The target is a bacterial HIT domain-containing protein.

Target sequence: MSSVFTKIINGELPGRFVYRDDAVVVFLTIEPLRYGHVLVVPVEEVDKWTDLDPRIWGRVNEVAQNVGRAVIEAFGSSRAGYIIAGFDVPHAHIHVFPTDRMSEYDFANQMAADATDPAKMDEAAEKIRAALGTDENGRPH

Starting binder: MAPSSDDVLYLLRLLAQLAASLRRFGSEEAQAILAEFKREFRAIFAAHGSGTSDSDFFARLRRFYRFYQQRYQELKRR

In silico complex, binder last:
């Protein structure tokens, strides 16, 4: 009984990866608040972040912080956004995205998948990988 | 053991992205690819309605997505 995110992590569903290690995977959401919006996801499938092993939770946040710096660098935004919601997919994840204003913290304004450009999604992933020093699969060089 | 509705919805969102991108691209070649895409998409759903398993349907949608994602990327490189 695997979540959509576990299936993306395992390659059963497509994903644009920007970071991966044995504990944490980072990939673009297909319905972003802005281009460069990623999900930071523990490989361990736990529904609520409050139920994660503290060491995994710590590692997830170390990665989220590094990814936050990378999205600021890649997109020139003044901030990186950080949101935990968790109502749609029962697999703990952190939303990290480039942001310049509070009004961007509103999922009602997320881009529908059919309003996104696959080329801009690919470019966003490549910019973040370059800032993180990772290859096309998200593995550190 | 069948794929969940969330799995199918994820692929459908990606397929909607490709279809919209082909339409916006606008060339005769892109419109021909989009017409082919729509015919094959309908065929996948018709086969599922006629009794193909949920696992086969999901696997076919994944292959369909990969095929047209590659076609779109090639189109952009020209």
């Amino acid at each position: 009984m695997s979540s959509v995110f576990t299936k993306i992590i395992n390659g059963e569903l497509p994903g644009r990866f920007v970071y991966r290690d044995d504990a944490v995977v980072v990939f673009l959401t297909i319905e972003p608040l802005r281009y460069g919006h990623v999900l930071v996801v523990p490989v361990e499938e736990v529904d609520k972040w409050t139920d994660l092993d503290p060491r995994i939770w710590g590692r997830v946040n170390e990665v989220a912080q590094n990814v936050g710096r990378a999205v600021i660098e890649a997109f020139g935004s003044s901030r990186a956004g950080y949101i935990i919601a968790g109502f749609d997919v029962p697999h703990a994840h952190i939303h990290v995205f480039p942001t310049d204003r509070m009004s961007e913290y509103d999922f009602a304004n997320q881009m529908a998948a059919d309003a996104t450009d696959p080329a801009k999604m690919d470019e966003a992933a490549e910019k973040i990988r370059a800032a993180l020093g990772t290859d096309e699969n998200g593995r550190p060089h | 053991m069948a794929p969940s509705s969330d799995d199918v919805l994820y692929l459908l969102r990606l397929l909607a992205q490709l279809a919209a991108s082909l339409r916006r691209f606008g060339s005769e070649e892109a419109q021909a690819i989009l017409a082919e895409f729509k015919r094959e998409f309908r065929a996948i759903f018709a086969a599922h309605g006629s009794g193909t398993s949920d696992s086969d349907f999901f696997a076919r949608l994944r292959r369909f997505y990969r095929f047209y994602q590659q076609r779109y990327q090639e189109l952009k490189r020209r």

Every structure and outcome here is a computed prediction, with no experiment behind it.

The first mutant is Asp7→Glu + Arg13→His + Ala16→Arg + Ser21→Thr, all in the binder's first helix. Asp7 and Arg13 form salt bridges with the target's Lys7 and Glu31, Ala16 grazes its Asp114, and Ser21 meets its Pro118. This variant's predicted binding underperforms the running best, so far the starting binder. No reliable bound pose emerges. Histidine, short and mostly neutral, may fail to hold Glu31, but any of the swaps could be responsible.

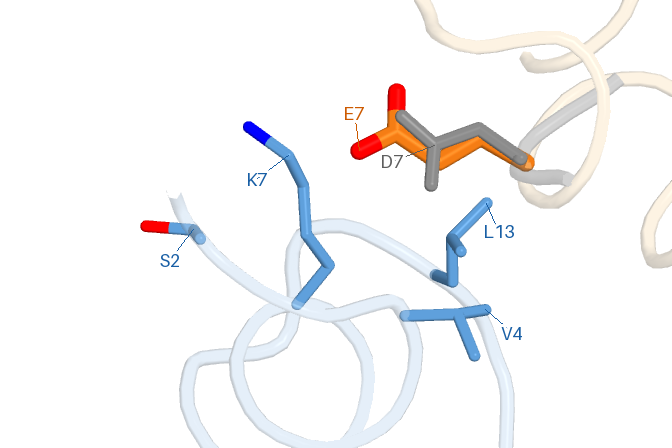
Asp7→Glu near target Val4, Lys7 and Leu13, with the old side chain gray, the new one orange and target residues blue. In every panel, a dashed line is a polar contact in that particular model; some don't hold up in repeat predictions, and the text doesn't count them.

Next comes Asp7→Glu + Arg24→Glu + Phe58→Tyr + Arg62→Ile. Arg24 hydrogen-bonds to the target's backbone at Asp114 and Thr116. From the binder's third helix, Phe58 touches target Leu13, and Arg62 bonds to the backbone of target Glu12. Binding probably deteriorates sharply, and the placement becomes uncertain. Neither arginine's replacement can donate those bonds, and Glu24 may be repelled by the acidic target loop.

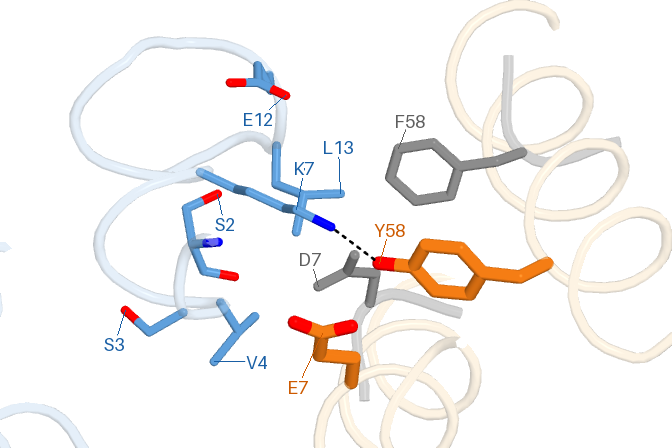
Asp7→Glu and Phe58→Tyr near target Lys7, Glu12 and Leu13.

Tyr10→Asp + Arg13→Phe alters two well-connected binder residues. Tyr10 nestles among the target's Val4, Ile8, Leu13, Pro14 and Ile30 and hydrogen-bonds to the Pro14 backbone, while Arg13 lies against target Ile30 and Ala113 and pairs with Glu31. The binding outlook is likely strongly negative. There is no dependable pose, plausibly because a charge enters a hydrophobic patch just as a salt bridge disappears.

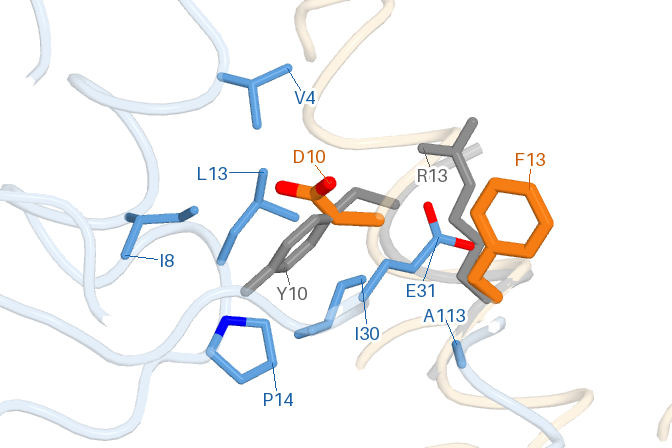
Tyr10→Asp and Arg13→Phe overlaid on the earlier pose, near target Ile8, Pro14, Ile30 and Glu31.

Leu11→Phe + Leu14→Gln changes the leucines covering target Pro14, which also touch its Leu13 and Ile30, respectively. Predicted binding falls far below the running best, with no trustworthy complex. Polar glutamine may suit this greasy surface poorly, though the added bulk at position 11 could also contribute.

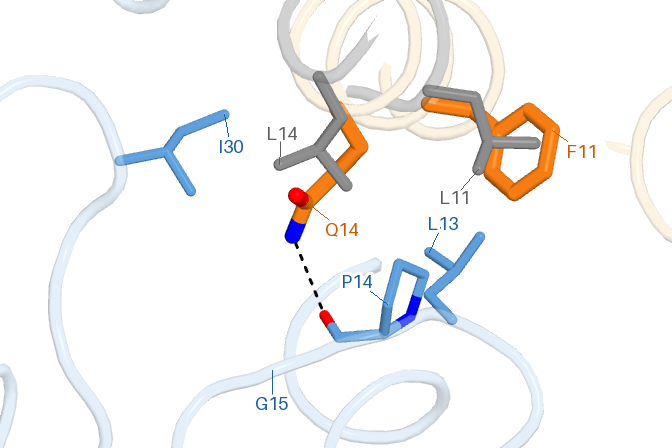
Leu11→Phe and Leu14→Gln near target Leu13, Pro14 and Ile30.

In Asp6→Gln + Ser21→Ala, the binder's Asp6 only brushes target Val4, and Ser21 rests on target Pro118. Binding probably improves, making this the running best. Gln6 reaches the target's Val4 and Val89 and hydrogen-bonds to its Asp88 backbone, while Ala21 keeps the Pro118 contact, although a few contacts elsewhere lapse. A longer, neutral side chain may sit better near Asp88, and alanine favors helices, but the credit cannot be divided.

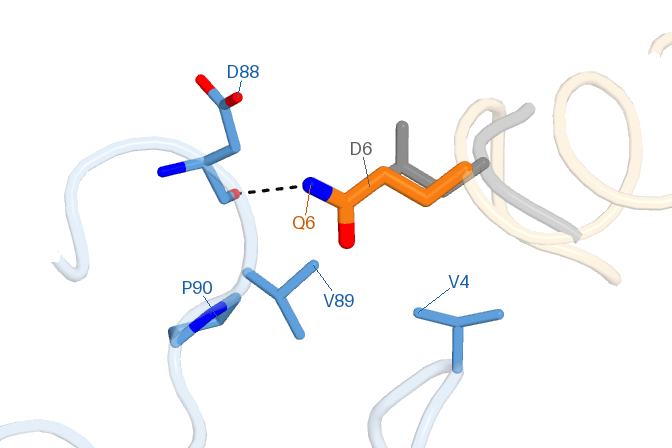
Asp6→Gln near target Val4, Asp88 and Val89.

Ala16→Ile + Arg24→Tyr replaces an alanine skimming target Asp114 and the arginine bonded to that loop's backbone. The outlook is likely much poorer, and the binder finds no convincing position. Tyrosine lacks arginine's charge and multiple hydrogen-bond donors, a possible cause, though isoleucine may share the blame.

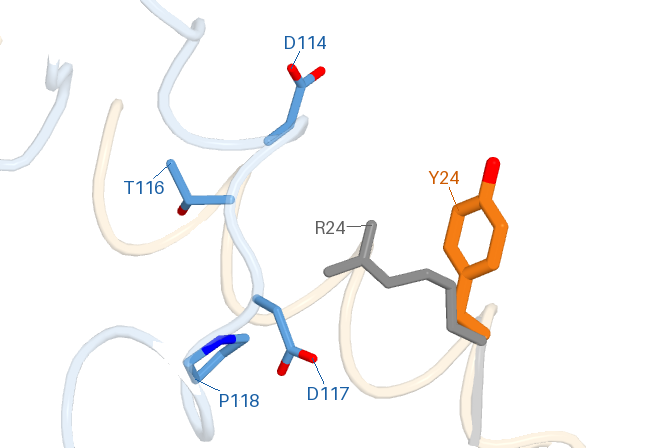
Arg24→Tyr overlaid on the earlier pose, near target Asp114, Thr116 and Asp117.

With Ala20→Pro + Tyr72→Phe, the original residues touch the target's Asp114 and Pro118, respectively. Modelled binding trails the running best. Both contacts survive and Phe72 adds target Ala119, but the binder's Arg24 loses its backbone hydrogen bonds. Proline may distort the helix that positions this arginine.

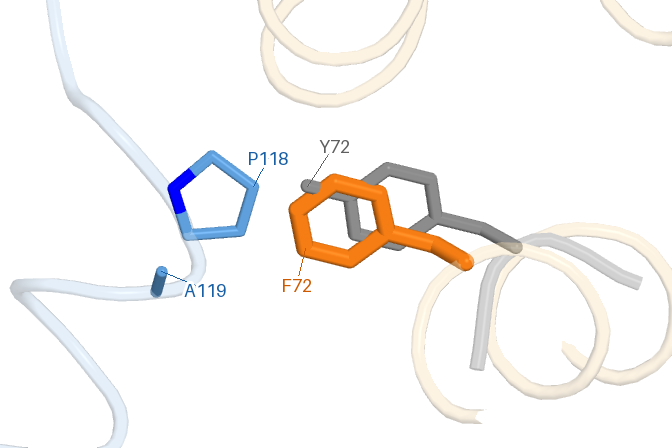
Tyr72→Phe near target Pro118 and Ala119.

Ala20→Val changes the same neighbor of target Asp114, this time alone. Binding probably weakens. Valine keeps the contact, while the binder's Arg24 trades its backbone bonds for a salt bridge with target Asp117. In this version of the binder, that may be a poor exchange.

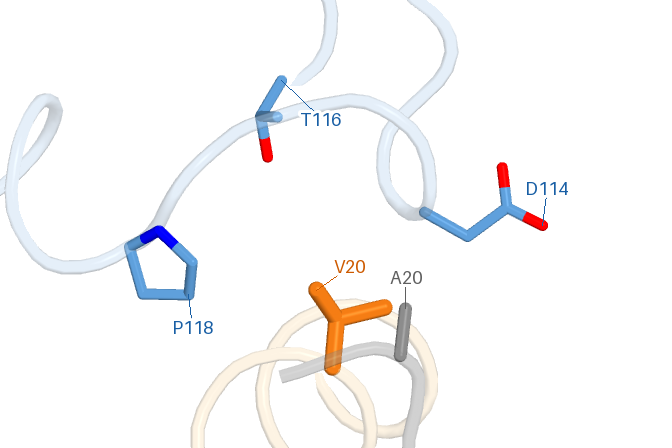
Ala20→Val near target Asp114, Thr116 and Pro118.

Leu11→Phe now appears by itself, at a binder position that currently touches only target Leu13. The binding outlook is likely negative. The ring reaches target Pro14 as well and no contact is lost, so the contacts do not explain the decline.

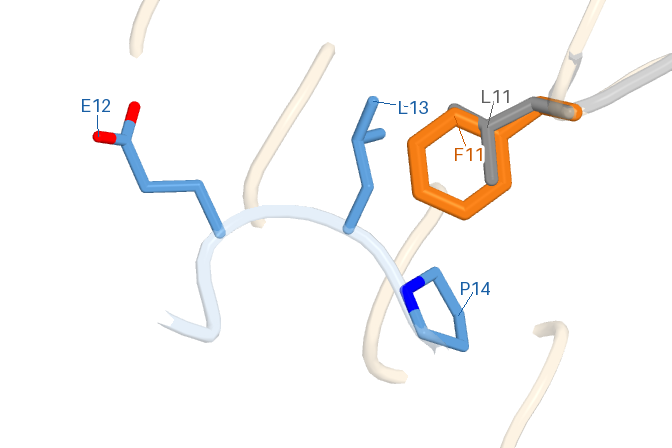
Leu11→Phe near target Glu12, Leu13 and Pro14.

Arg62→His replaces the third-helix residue bonded to the backbone of target Glu12. Predicted binding underperforms the running best. Histidine keeps the bond and adds contact with target Pro14, while the binder's Gln6 slips off target Val4. Arginine's positive charge may simply be a better match beside a glutamate.

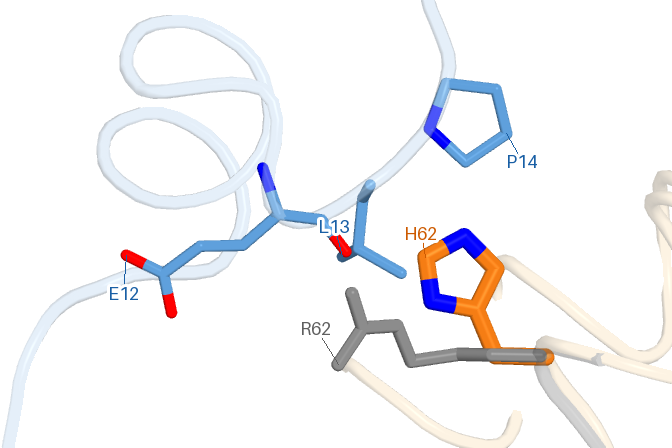
Arg62→His near target Glu12, Leu13 and Pro14.

Tyr10→Leu + Tyr65→Trp changes the tyrosine in the target's hydrophobic patch and another that leans on target Pro14 from the third helix. Binding probably deteriorates severely, leaving no well-defined pose. Leucine is hydrophobic but has neither the ring nor the hydroxyl of Tyr10, and tryptophan may crowd the site.

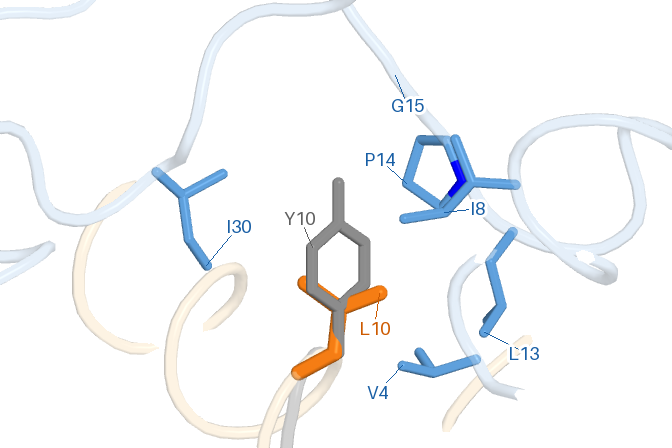
Tyr10→Leu near target Val4, Ile8, Leu13, Pro14 and Ile30.

Leu14→Ser shrinks the binder residue lying across the target's Pro14 and Ile30. The outlook is likely negative. Serine hardly reaches either, and the binder's Gln17 leaves target Pro118 while gaining a hydrogen bond to target Arg16. Lost nonpolar coverage is the likely cost.

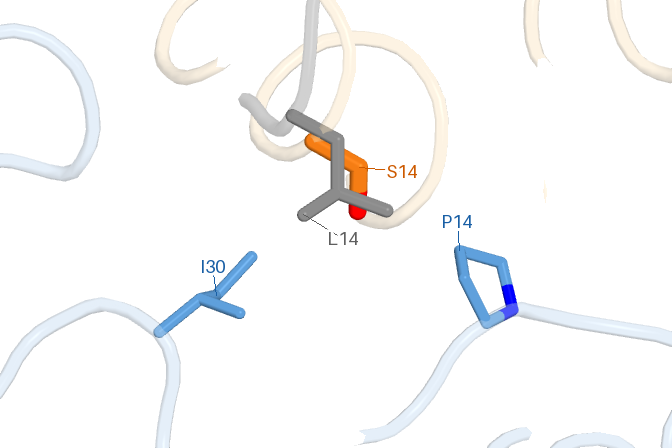
Leu14→Ser near target Pro14 and Ile30.

Ala16→Gly removes a methyl group that just grazes target Asp114. Predicted binding parallels the running best, which stays in place. Glycine is equally peripheral, and although the binder's Gln17 loses touch with target Ala113, the methyl seems to contribute little.

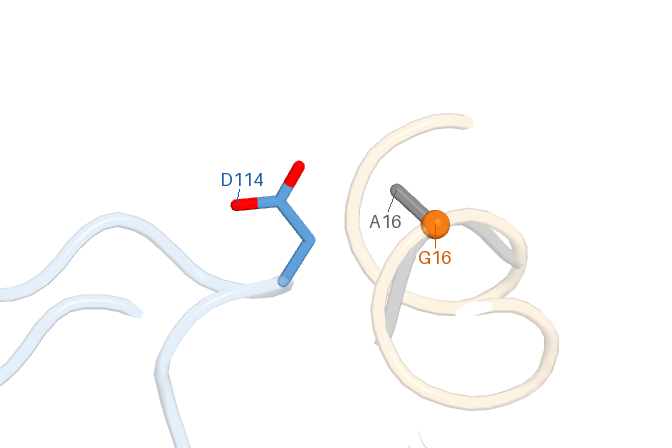
Ala16→Gly near target Asp114.

Leu14→Phe returns to the binder position over target Pro14 and Ile30. Binding probably improves, and this becomes the running best. Phenylalanine keeps both contacts, the binder's Leu11 regains target Pro14, and its Gln17 bonds to target Arg16. Serine produced that bond too, so the likelier explanation is a broad nonpolar ring covering the proline and isoleucine.

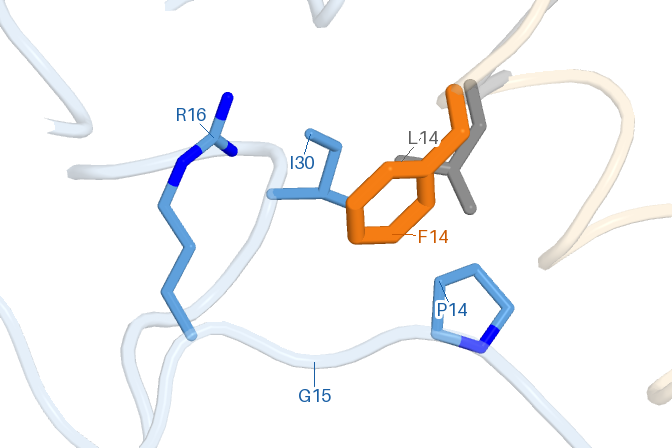
Leu14→Phe near target Pro14, Gly15, Arg16 and Ile30.

The next mutant is Leu9→Glu + Arg13→Lys + Ala20→Val + Arg78→Gln. Binder residues 9 and 78 have no lasting target contact, Arg13 pairs with target Glu31, and Ala20 touches target Asp114. The outlook is likely positive, and all four swaps join the running best. Lys13 preserves the salt bridge and the contacts with target Ile30 and Ala113. Val20 extends to target Pro118, and the binder's Arg24 again pairs with target Asp117. Since valine alone scored worse earlier, it may depend on its new surroundings, or the other swaps may outweigh it.

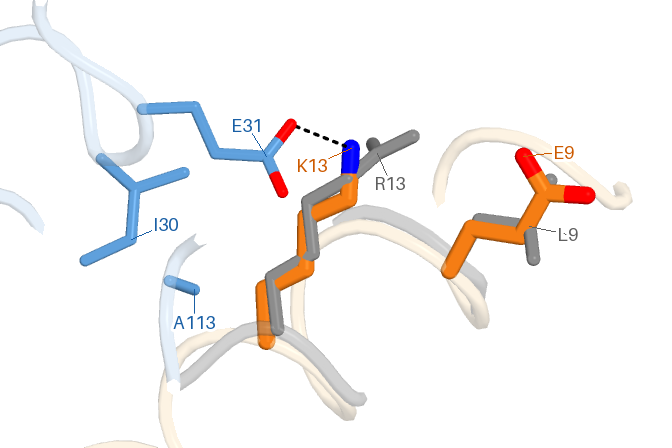
Arg13→Lys and Leu9→Glu, with target Ile30, Glu31 and Ala113.

In Asp7→Phe + Ala16→Ile + Arg24→Ser + Tyr65→Met, Asp7 and Arg24 hold salt bridges to the target's Lys7 and Asp117, Ala16 skims its Asp114, and Tyr65 meets its Pro14. Predicted binding lags far behind the running best. Phe7 touches target Lys7 and Leu13, Ile16 meets Asp114 and Met65 stays on Pro14, but Ser24 loses hold of the target, and the binder's Phe14 leaves target Ile30. The added nonpolar contact apparently cannot repay the lost charge pairs.

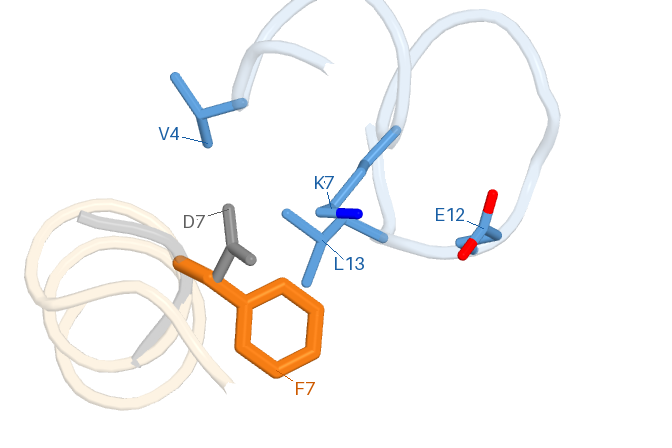
Asp7→Phe near target Val4, Lys7 and Leu13.

Asp7→Tyr + Tyr10→Lys + Leu11→Ile + Phe14→Tyr changes the partner of target Lys7 and the first-helix residues around target Pro14. Binding probably deteriorates greatly, and no credible pose remains. Lysine in the hydrophobic patch and the missing salt bridge are both suspects, so the milder swaps cannot be judged.

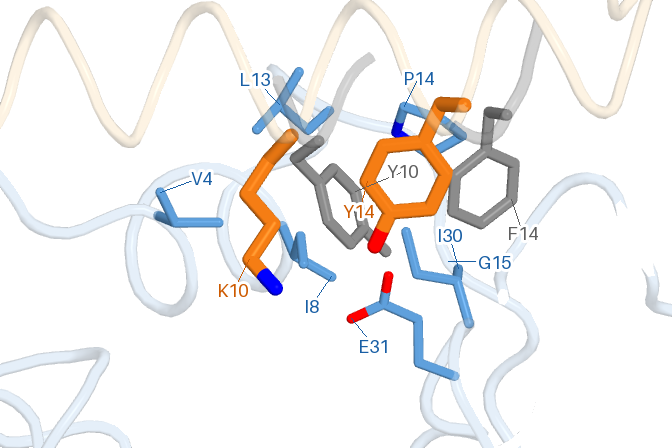
Tyr10→Lys and Phe14→Tyr near target Ile8, Leu13, Pro14 and Ile30.

The overall best carries Asp6→Gln + Leu9→Glu + Arg13→Lys + Leu14→Phe + Ala20→Val + Ser21→Ala + Arg78→Gln. It has a confidently modelled interface and is predicted to bind far better than the start.

Final binder: MAPSSQDVEYLLKFLAQLAVALRRFGSEEAQAILAEFKREFRAIFAAHGSGTSDSDFFARLRRFYRFYQQRYQELKRQ

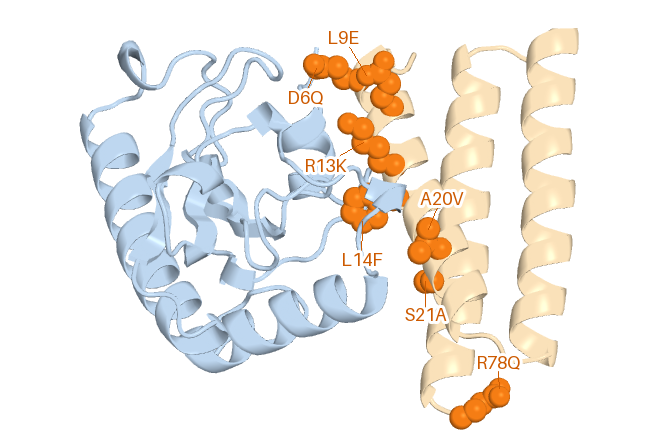
The final complex, with the target pale blue, the binder pale orange and side chains that differ from the start as orange spheres.

The predictions favor aromatic cover for the target's hydrophobic patch around Leu13, Pro14 and Ile30. Binder Tyr10 supplies a ring and a backbone hydrogen bond, and Phe14 is the only swap that helps in isolation. The binder's Leu11, Phe58 and Tyr65 surround them.

Around that patch, the predictions favor complementary charge: binder Asp7 for target Lys7, lysine or arginine at 13 for Glu31, Arg24 for the loop from Asp114 to Asp117, and Arg62 near Glu12. The binder's Gln6 and Gln17 add neutral hydrogen bonds, while its Val20 and Ala21 meet target Pro118.

They disfavor a small polar residue at binder position 14, phenylalanine at 11 and histidine at 62. Mutants that replace Tyr10 or Arg24, or put proline in the first helix, also fare poorly, though always alongside other swaps. Extra contacts are no guarantee of better predicted binding, especially when they cost a salt bridge or a backbone hydrogen bond.